# A nanobody against a hydrophobic strand surface on a DUF4369 protein

A surface of exposed aromatic and aliphatic side chains poses a chemical problem: a binder must cover the nonpolar carbon while supplying partners for the polar groups it buries along the way. The site studied here, on a DUF4369 domain-containing protein from Bacteroidota, was such a surface, formed mainly by β-strands. Nothing was measured in a laboratory, and all structures and effects were computed predictions.

Target sequence: MKAFLVFVLLLTSGLSYGQKIRFKISNHKDTTVNLVRYFGKGLFYSDTAEMKNGIIEFDGSKQKAGILALFMPDQKMLEFVYNNEEISIEATYPDLMGTTKVKKSEENTVFIEYVRFMNSKLVQANNYRE

Starting nanobody: QVQLVESGGGLVQAEGSLRLSCLVSGDVSGNYTMGWYRQAPGKQREFVARIFSNGLLLYADSVRGRFTISKDNSKKTLYLQMGSLQPEDTAVYYCRLEDGRDYWGQGTQVTVSS

Here is the predicted structure of the unmutated complex.
């Protein structure tokens, strides 16, 4: 009956954990920042975090897969994708989208290139276009 | 069912002010976003201002510094305080509410004369 106990250990794999969503924003004082999510054509509040010494962390377990945006207090924003992977992104205020450097996330490397190539005006226009 | 009714539009001279109101009735889900949009003749509807469920505000560049969005939960009313109005602000202004569903008011006309 030894085979029964070995089978139980395989059920604890990582289906139950969230991923860290981390930003490093240079050239900005400590502040409160917001995370918003796109759903359909709408934009919704998702989470709030503190930026301390440029470091911002969000808990990915609170997020569903999709397009999100980091919002600064002055409405400057950084769009990214979350697909249940660890994210590490750096940028320099005030030109967040133009200075974005993806340290961790293959999907965001592609996404940021697409956004930058297709014209950063698409990101700017999301605040003013419906 | 959620219903939105705008009021407060009218004719105003350039540099003038108006306050729009949007009365909300019905049941609204917990995480929602409200906003104001406008449509000038011959143009597509455009975003003006948004208030998120946590109180975060967002403005179109064309109105930032001149318009203020706010909400009074006790009166179930969304406001848009419009200042320094210009002829290009002339439009029908619409209230919007999203709670996973998408609701629009019928609109209120704002006309800014020179």
């Amino acid at each position: 009956m030894k085979a029964f106990l070995v089978f139980v250990l395989l059920l604890t794999s990582g289906l139950s954990y969230g991923q860290k969503i981390r930003f490093k924003i240079s050239n900005h004082k400590d502040t409160t920042v917001n995370l918003v999510r796109y759903f359909g054509k709408g934009l919704f509040y998702s989470d709030t975090a503190e930026m301390k010494n440029g470091i911002i962390e969000f808990d990915g377990s609170k997020q569903k897969a999709g397009i999100l945006a980091l919002f600064m207090p002055d409405q400057k924003m950084l769009e990214f994708v979350y697909n249940n992977e660890e994210i590490s992104i750096e940028a320099t205020y005030p030109d967040l989208m133009g200075t974005t450097k993806v340290k961790k996330s293959e999907e965001n490397t592609v996404f940021i290139e697409y956004v930058r190539f297709m014209n950063s005006k698409l990101v700017q226009a999301n605040n003013y276009r419906e | 069912q959620v219903q939105l009714v705008e009021s407060g539009g009218g004719l105003v001279q350039a540099e003038g002010s108006l306050r729009l109101s949007c009365l909300v009735s019905g049941d609204v889900s917990g995480n929602y976003t409200m906003g104001w949009y406008r449509q000038a003749p011959g143009k597509q509807r455009e975003f003006v201002a948004r208030i998120f469920s946590n109180g975060l505000l967002l403005y179109a560049d064309s109105v930032r510094g001149r318009f203020t969005i706010s909400k009074d939960n006790s009166k179930k009313t969304l406001y848009l305080q419009m200042g320094s109005l210009q002829p290009e602000d002339t439009a029908v202004y619409y209230c919007r509410l999203e709670d996973g569903r998408d609701y629009w008011g019928q609109g209120t006309q704002v006309t800014v004369s020179s």

Numbering ran sequentially along each chain and followed no antibody scheme. Mutations refer to the nanobody, and each candidate was compared with its parent, the best design up to that point.

## CDR2 and the patch around target Phe44

The first candidate combined F52D and L56F. In CDR2, Phe52 had rested on target Val36, Leu43, Phe44 and Tyr45, and Leu56 on target Asn34 and Phe71. The pair was flagged as probably binding far more loosely than the parent, and no reliable pose emerged. A carboxylate would be costly to bury in this patch, although the bulkier Phe56 may also have contributed.

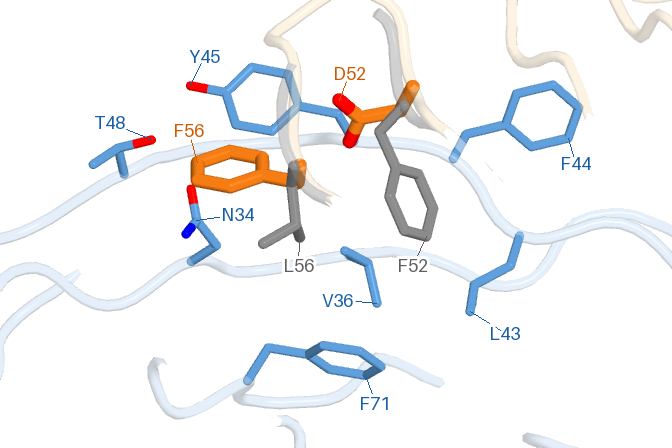
F52D and L56F overlaid on the parent's pose near target Val36, Phe44 and Phe71, with old side chains gray, new ones orange and target residues blue. Throughout, dashed lines are the polar contacts of just the one model drawn; the text counts only contacts that most of the models share.

T33N was next paired with F52S. Thr33, in CDR1, had hydrogen-bonded to the backbone of target Leu43, which Phe52 also touched. According to the structural model, binding decreased sharply, and the nanobody could not be placed with confidence. Serine would leave most of the ring's space empty, and asparagine might not reproduce threonine's bonding geometry.

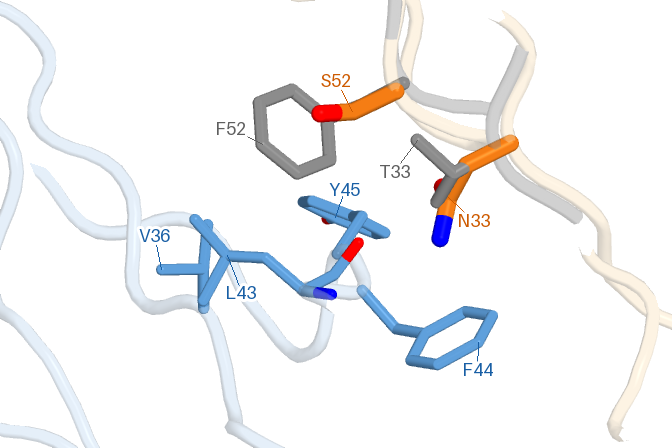
T33N and F52S on the parent's pose, beside target Leu43, Phe44 and Tyr45.

N54R and E98L followed. Asn54, in CDR2, had hydrogen-bonded to target Asn34 and lain against target Tyr45, while Glu98, in CDR3, had touched target Phe44. Predicted affinity was greatly diminished, with no dependable pose. Arginine may have been too long to replace the compact amide, and leucine removed a charge near target Lys41.

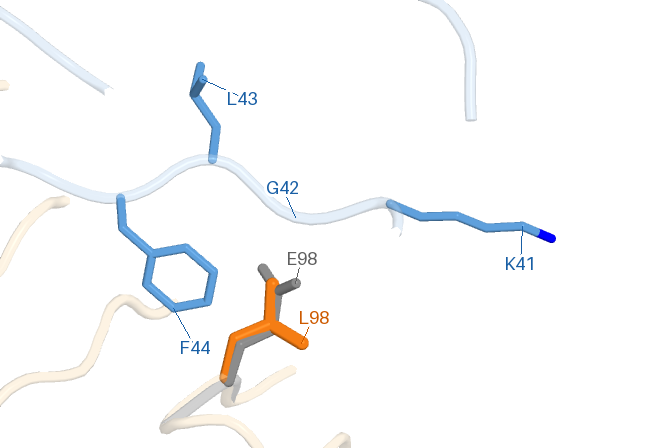
E98L on the parent's pose, near target Lys41 and Phe44.

Another candidate joined F52Y to L56F, enlarging the residues that met target Val36 and Phe71, respectively. It was probably a far looser binder than the parent, and its placement was uncertain. Both mutations kept substantial nonpolar surface, so crowding or an unpartnered hydroxyl was a plausible cause.

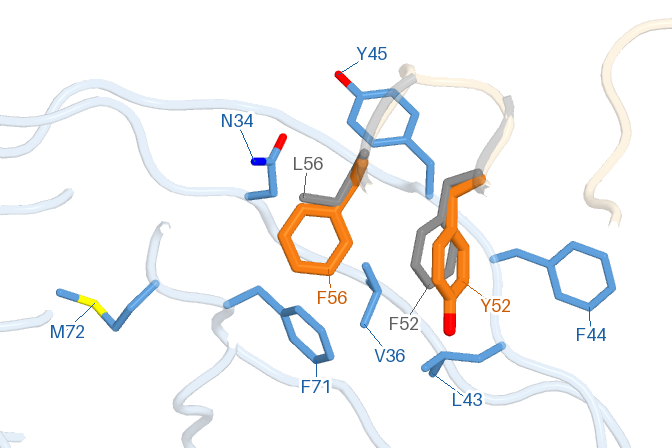
F52Y and L56F on the parent's pose, among target Asn34, Val36, Tyr45 and Phe71.

## The Gln75 edge and the Leu43–Tyr45 strand

L58N came with G100K. Leu58, in CDR2, had contacted target Phe71 and Gln75, whereas Gly100, in CDR3, only grazed target Phe39 and Phe44. In the model, binding increased, and this candidate became the parent. Asn58 stayed against Phe71 and made a backbone hydrogen bond to Gln75, while Lys100 reached Phe39. An amide may have suited this partly polar edge, and lysine's methylenes could cover a ring, but the two contributions were not separated.

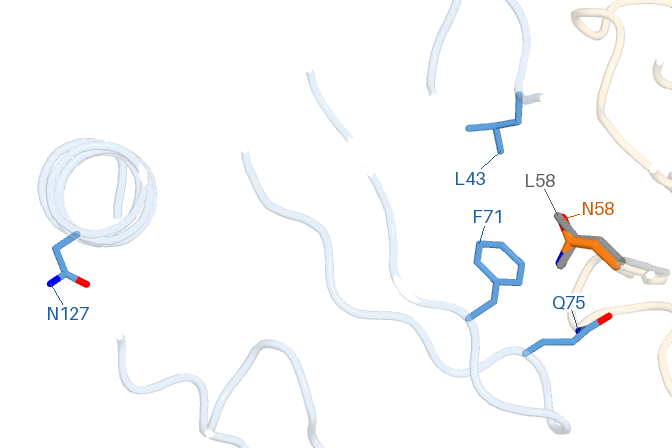
L58N beside target Leu43, Phe71 and Gln75.

F52I and L57M then altered the ring on the hydrophobic patch and a CDR2 leucine that had only brushed target Gln75. Predicted affinity fell far below the parent's, leaving no credible pose. Because Leu57 had contributed little contact, the likelier explanation was that branched isoleucine could not match a flat ring's coverage.

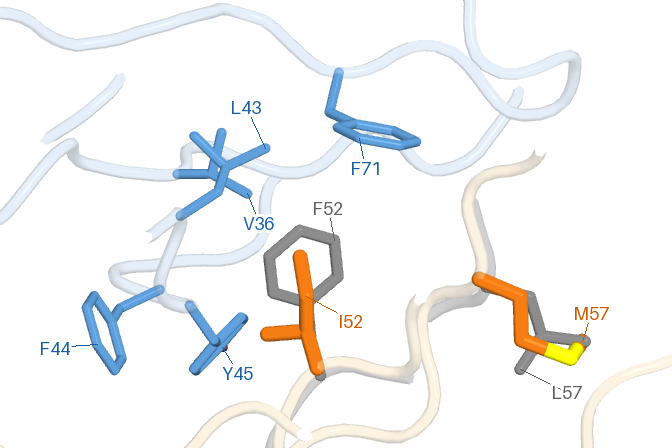
F52I and L57M, shown with target Val36, Leu43, Phe44 and Tyr45.

N31S was combined with the reversion N58L. Asn31, in CDR1, had hydrogen-bonded to the backbone of target Tyr45, and Asn58 had met target Phe71 and Gln75. The candidate was flagged as probably much weaker, with its position unresolved. Serine may have been too short to reach the strand, and the reversion removed the amide at the polar edge.

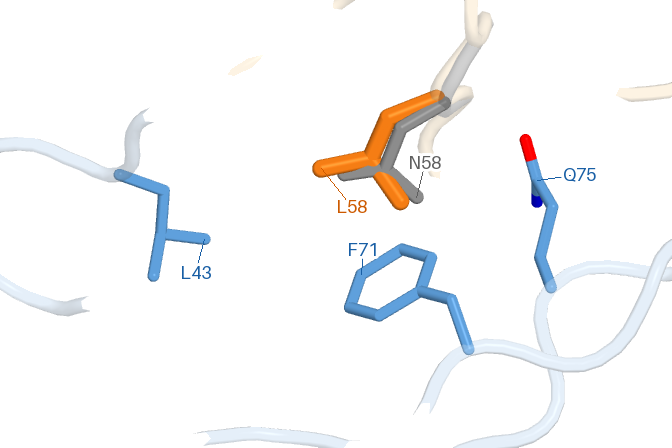
N58L on the parent's pose, near target Phe71 and Gln75.

Y32W and T33Y changed adjacent CDR1 residues. Tyr32 had made only glancing contact with target Phe44, while Thr33 bonded to the backbone of target Leu43. Modelled binding decreased steeply, and no trustworthy complex formed. Two larger side chains may have prevented the close approach that this hydrogen bond required.

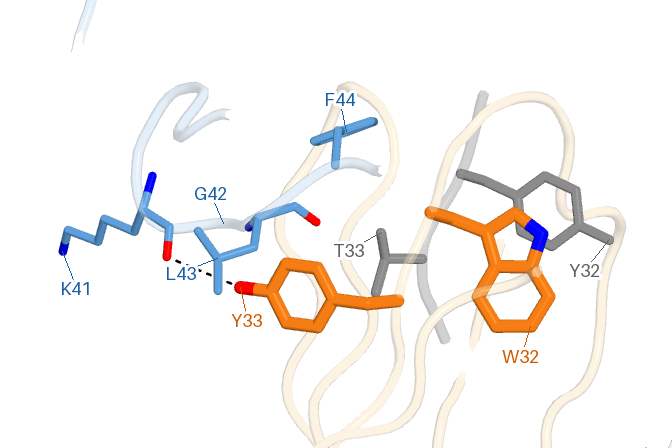
Y32W and T33Y alongside target Gly42, Leu43 and Phe44.

N54I and N58Y replaced two CDR2 amides, one bonded to target Asn34 and the other lying against target Phe71. Computed affinity was much reduced, and the pose was indeterminate. Isoleucine could not offer Asn34 a side-chain hydrogen bond, and tyrosine may have fitted the edge poorly.

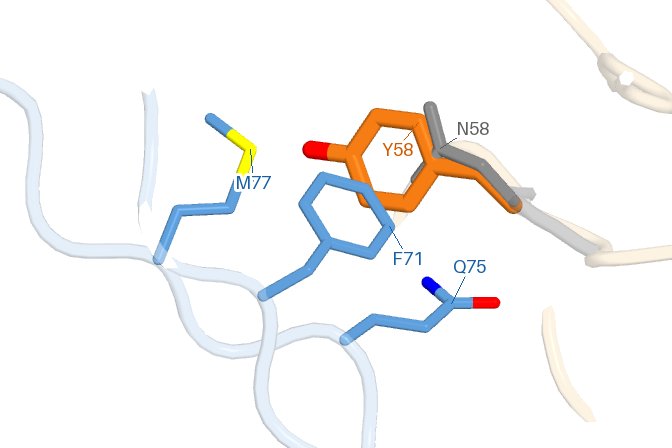
N58Y near target Phe71, Gln75 and Met77.

F52Y was then tested with N58L, changing the ring on the hydrophobic patch and the amide beside target Gln75. Binding was probably far looser than the parent's, with no convincing arrangement of the chains. Each mutation had already appeared in an unfavorable pair, so either could have been responsible.

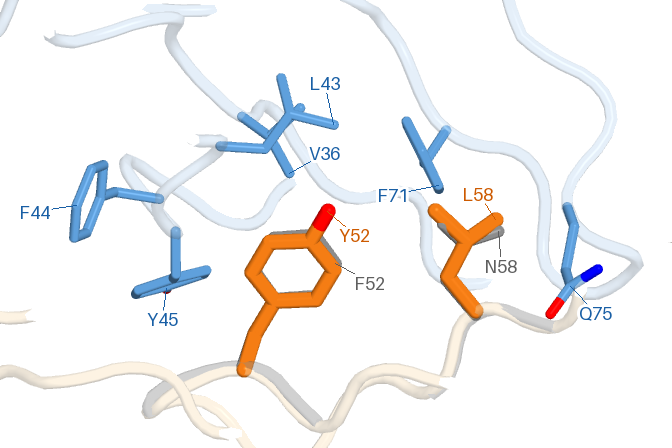
F52Y and N58L on the parent's pose, with target Val36, Phe44, Phe71 and Gln75.

L56I and N58L both concerned residues that touched target Phe71, with Leu56 also meeting target Asn34. The model indicated a large decrease in binding and gave no reliable pose. The earlier contacts did not explain so large an effect from such modest changes, although N58L had now featured repeatedly in losses.

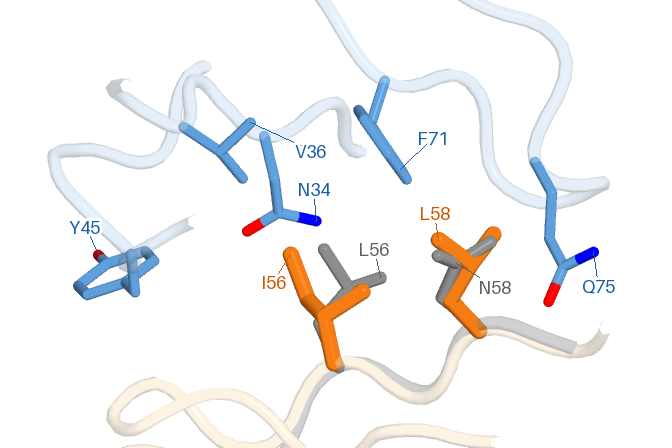
L56I and N58L on the parent's pose, near target Asn34, Phe71 and Gln75.

## The ends of the site: CDR2 and CDR3

N54M was paired with Y59N. Asn54 had bonded to target Asn34, while Tyr59, in CDR2, had leaned on target Gln75 and hydrogen-bonded to it through its own backbone. Predicted affinity dropped steeply, and the nanobody had no well-defined position. A backbone bond need not depend on the side chain, so suspicion fell on losing Asn54, as with the arginine and isoleucine replacements.

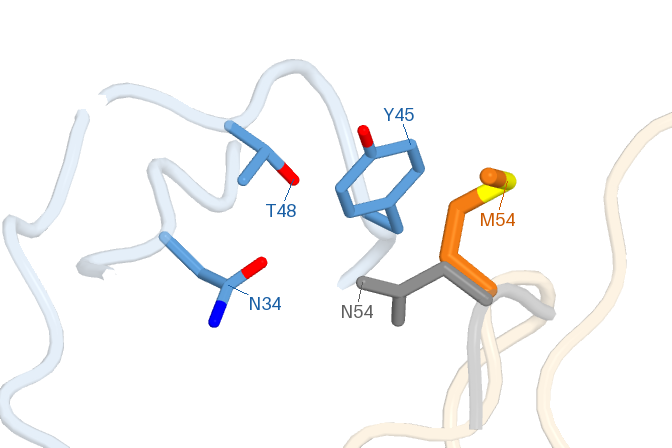
N54M on the parent's pose, beside target Asn34, Tyr45 and Thr48.

Y59V and E98D came next. Tyr59 had engaged target Gln75, and in this parent Glu98 both touched target Phe44 and hydrogen-bonded to the backbone of target Gly42. The pair was flagged as probably far tighter and was carried forward. Val59 kept the backbone bond without the packing, and Asp98 stayed against Phe44 without the Gly42 bond. These reduced contacts did not account for the gain, and neither mutation could be credited alone.

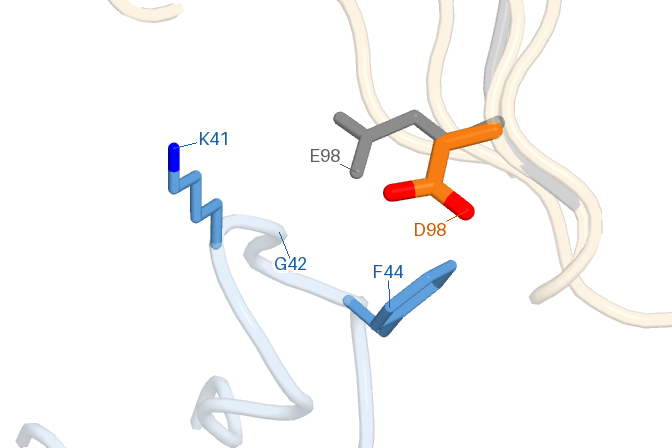
E98D near target Lys41, Gly42 and Phe44.

L56I was then combined with K100Y. Leu56 had contacted target Asn34 and Phe71, and Lys100 had rested on target Phe39. According to the model, binding increased, making this candidate the parent. Ile56 kept both contacts, while Tyr100 hydrogen-bonded to target Arg37 and packed against it, Phe39 and Phe44. Elsewhere, nanobody Arg50 gained contact with target Leu43 and nanobody Phe52 with target Phe71, while nanobody Asn31 lost contact with target Phe44.

Tyrosine plausibly suited a pair of rings next to an arginine, offering an aromatic face and a hydroxyl in place of a like charge, though its effect was not isolated. The tolerance of Ile56 here also pointed toward N58L as the liability in their earlier pairing.

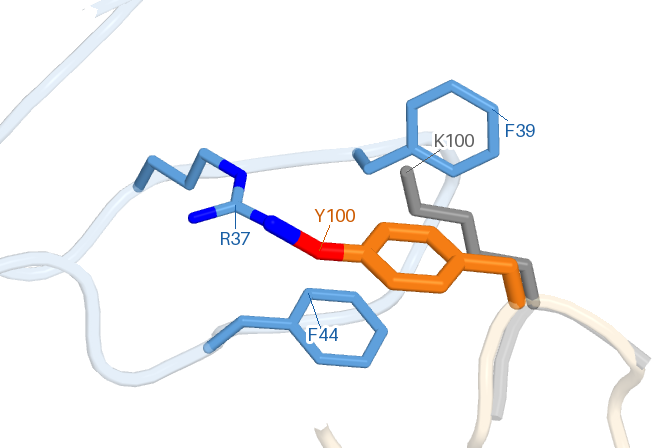
K100Y with target Arg37, Phe39 and Phe44.

S53G and R96T changed two lightly engaged residues. Ser53, in CDR2, had skimmed target Tyr45, and Arg96, in CDR3, target Lys41 and Gly42. Predicted affinity was far lower than the parent's, and no dependable pose remained. Such faint contacts did not explain the loss, which may have reflected altered loop conformations.

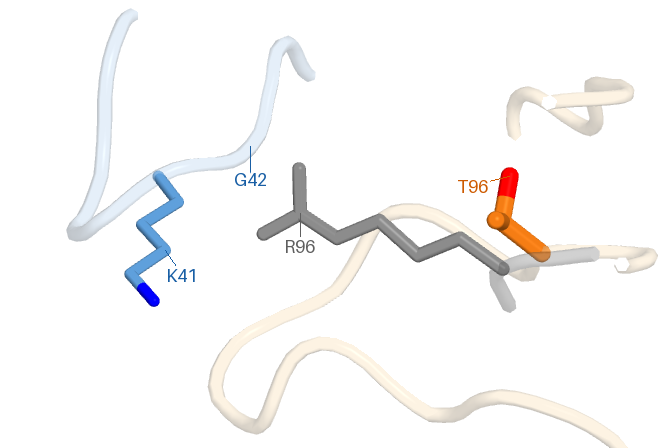
R96T near target Lys41 and Gly42.

## The assembled interface

The best design carried L56I, L58N, Y59V, E98D and G100Y. It had a confidently modelled interface and was predicted to bind far better than the starting nanobody.

Final sequence: QVQLVESGGGLVQAEGSLRLSCLVSGDVSGNYTMGWYRQAPGKQREFVARIFSNGILNVADSVRGRFTISKDNSKKTLYLQMGSLQPEDTAVYYCRLDDYRDYWGQGTQVTVSS

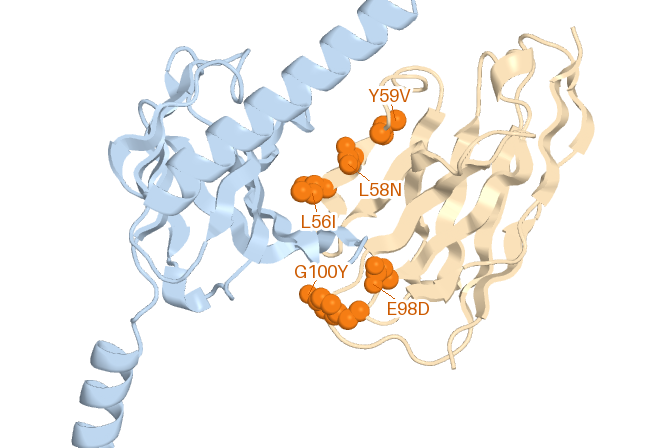
The final complex, with the target pale blue, the nanobody pale orange and side chains differing from the start as orange spheres.

## What the target wants from a binder

The predictions favored phenylalanine at nanobody position 52, spanning target Val36, Leu43, Phe44, Tyr45 and Phe71. Around it they favored compact polar side chains: Asn31 and Thr33 bonding to the target's strand backbone, and Asn54 bonding to target Asn34. Beside target Phe71, an aliphatic residue at 56 and asparagine at 58 were preferred, while valine at 59 sufficed for the backbone bond to target Gln75. In CDR3, the favored combination was a short acid at 98 against target Phe44 and tyrosine at 100 against target Arg37, Phe39 and Phe44.

The predictions argued against replacing Phe52 or the three polar anchors, placing phenylalanine at 56, putting leucine or tyrosine at 58, and treating lightly engaged residues as freely changeable. Because every mutation was tested in a pair, these preferences remained inferences about individual positions.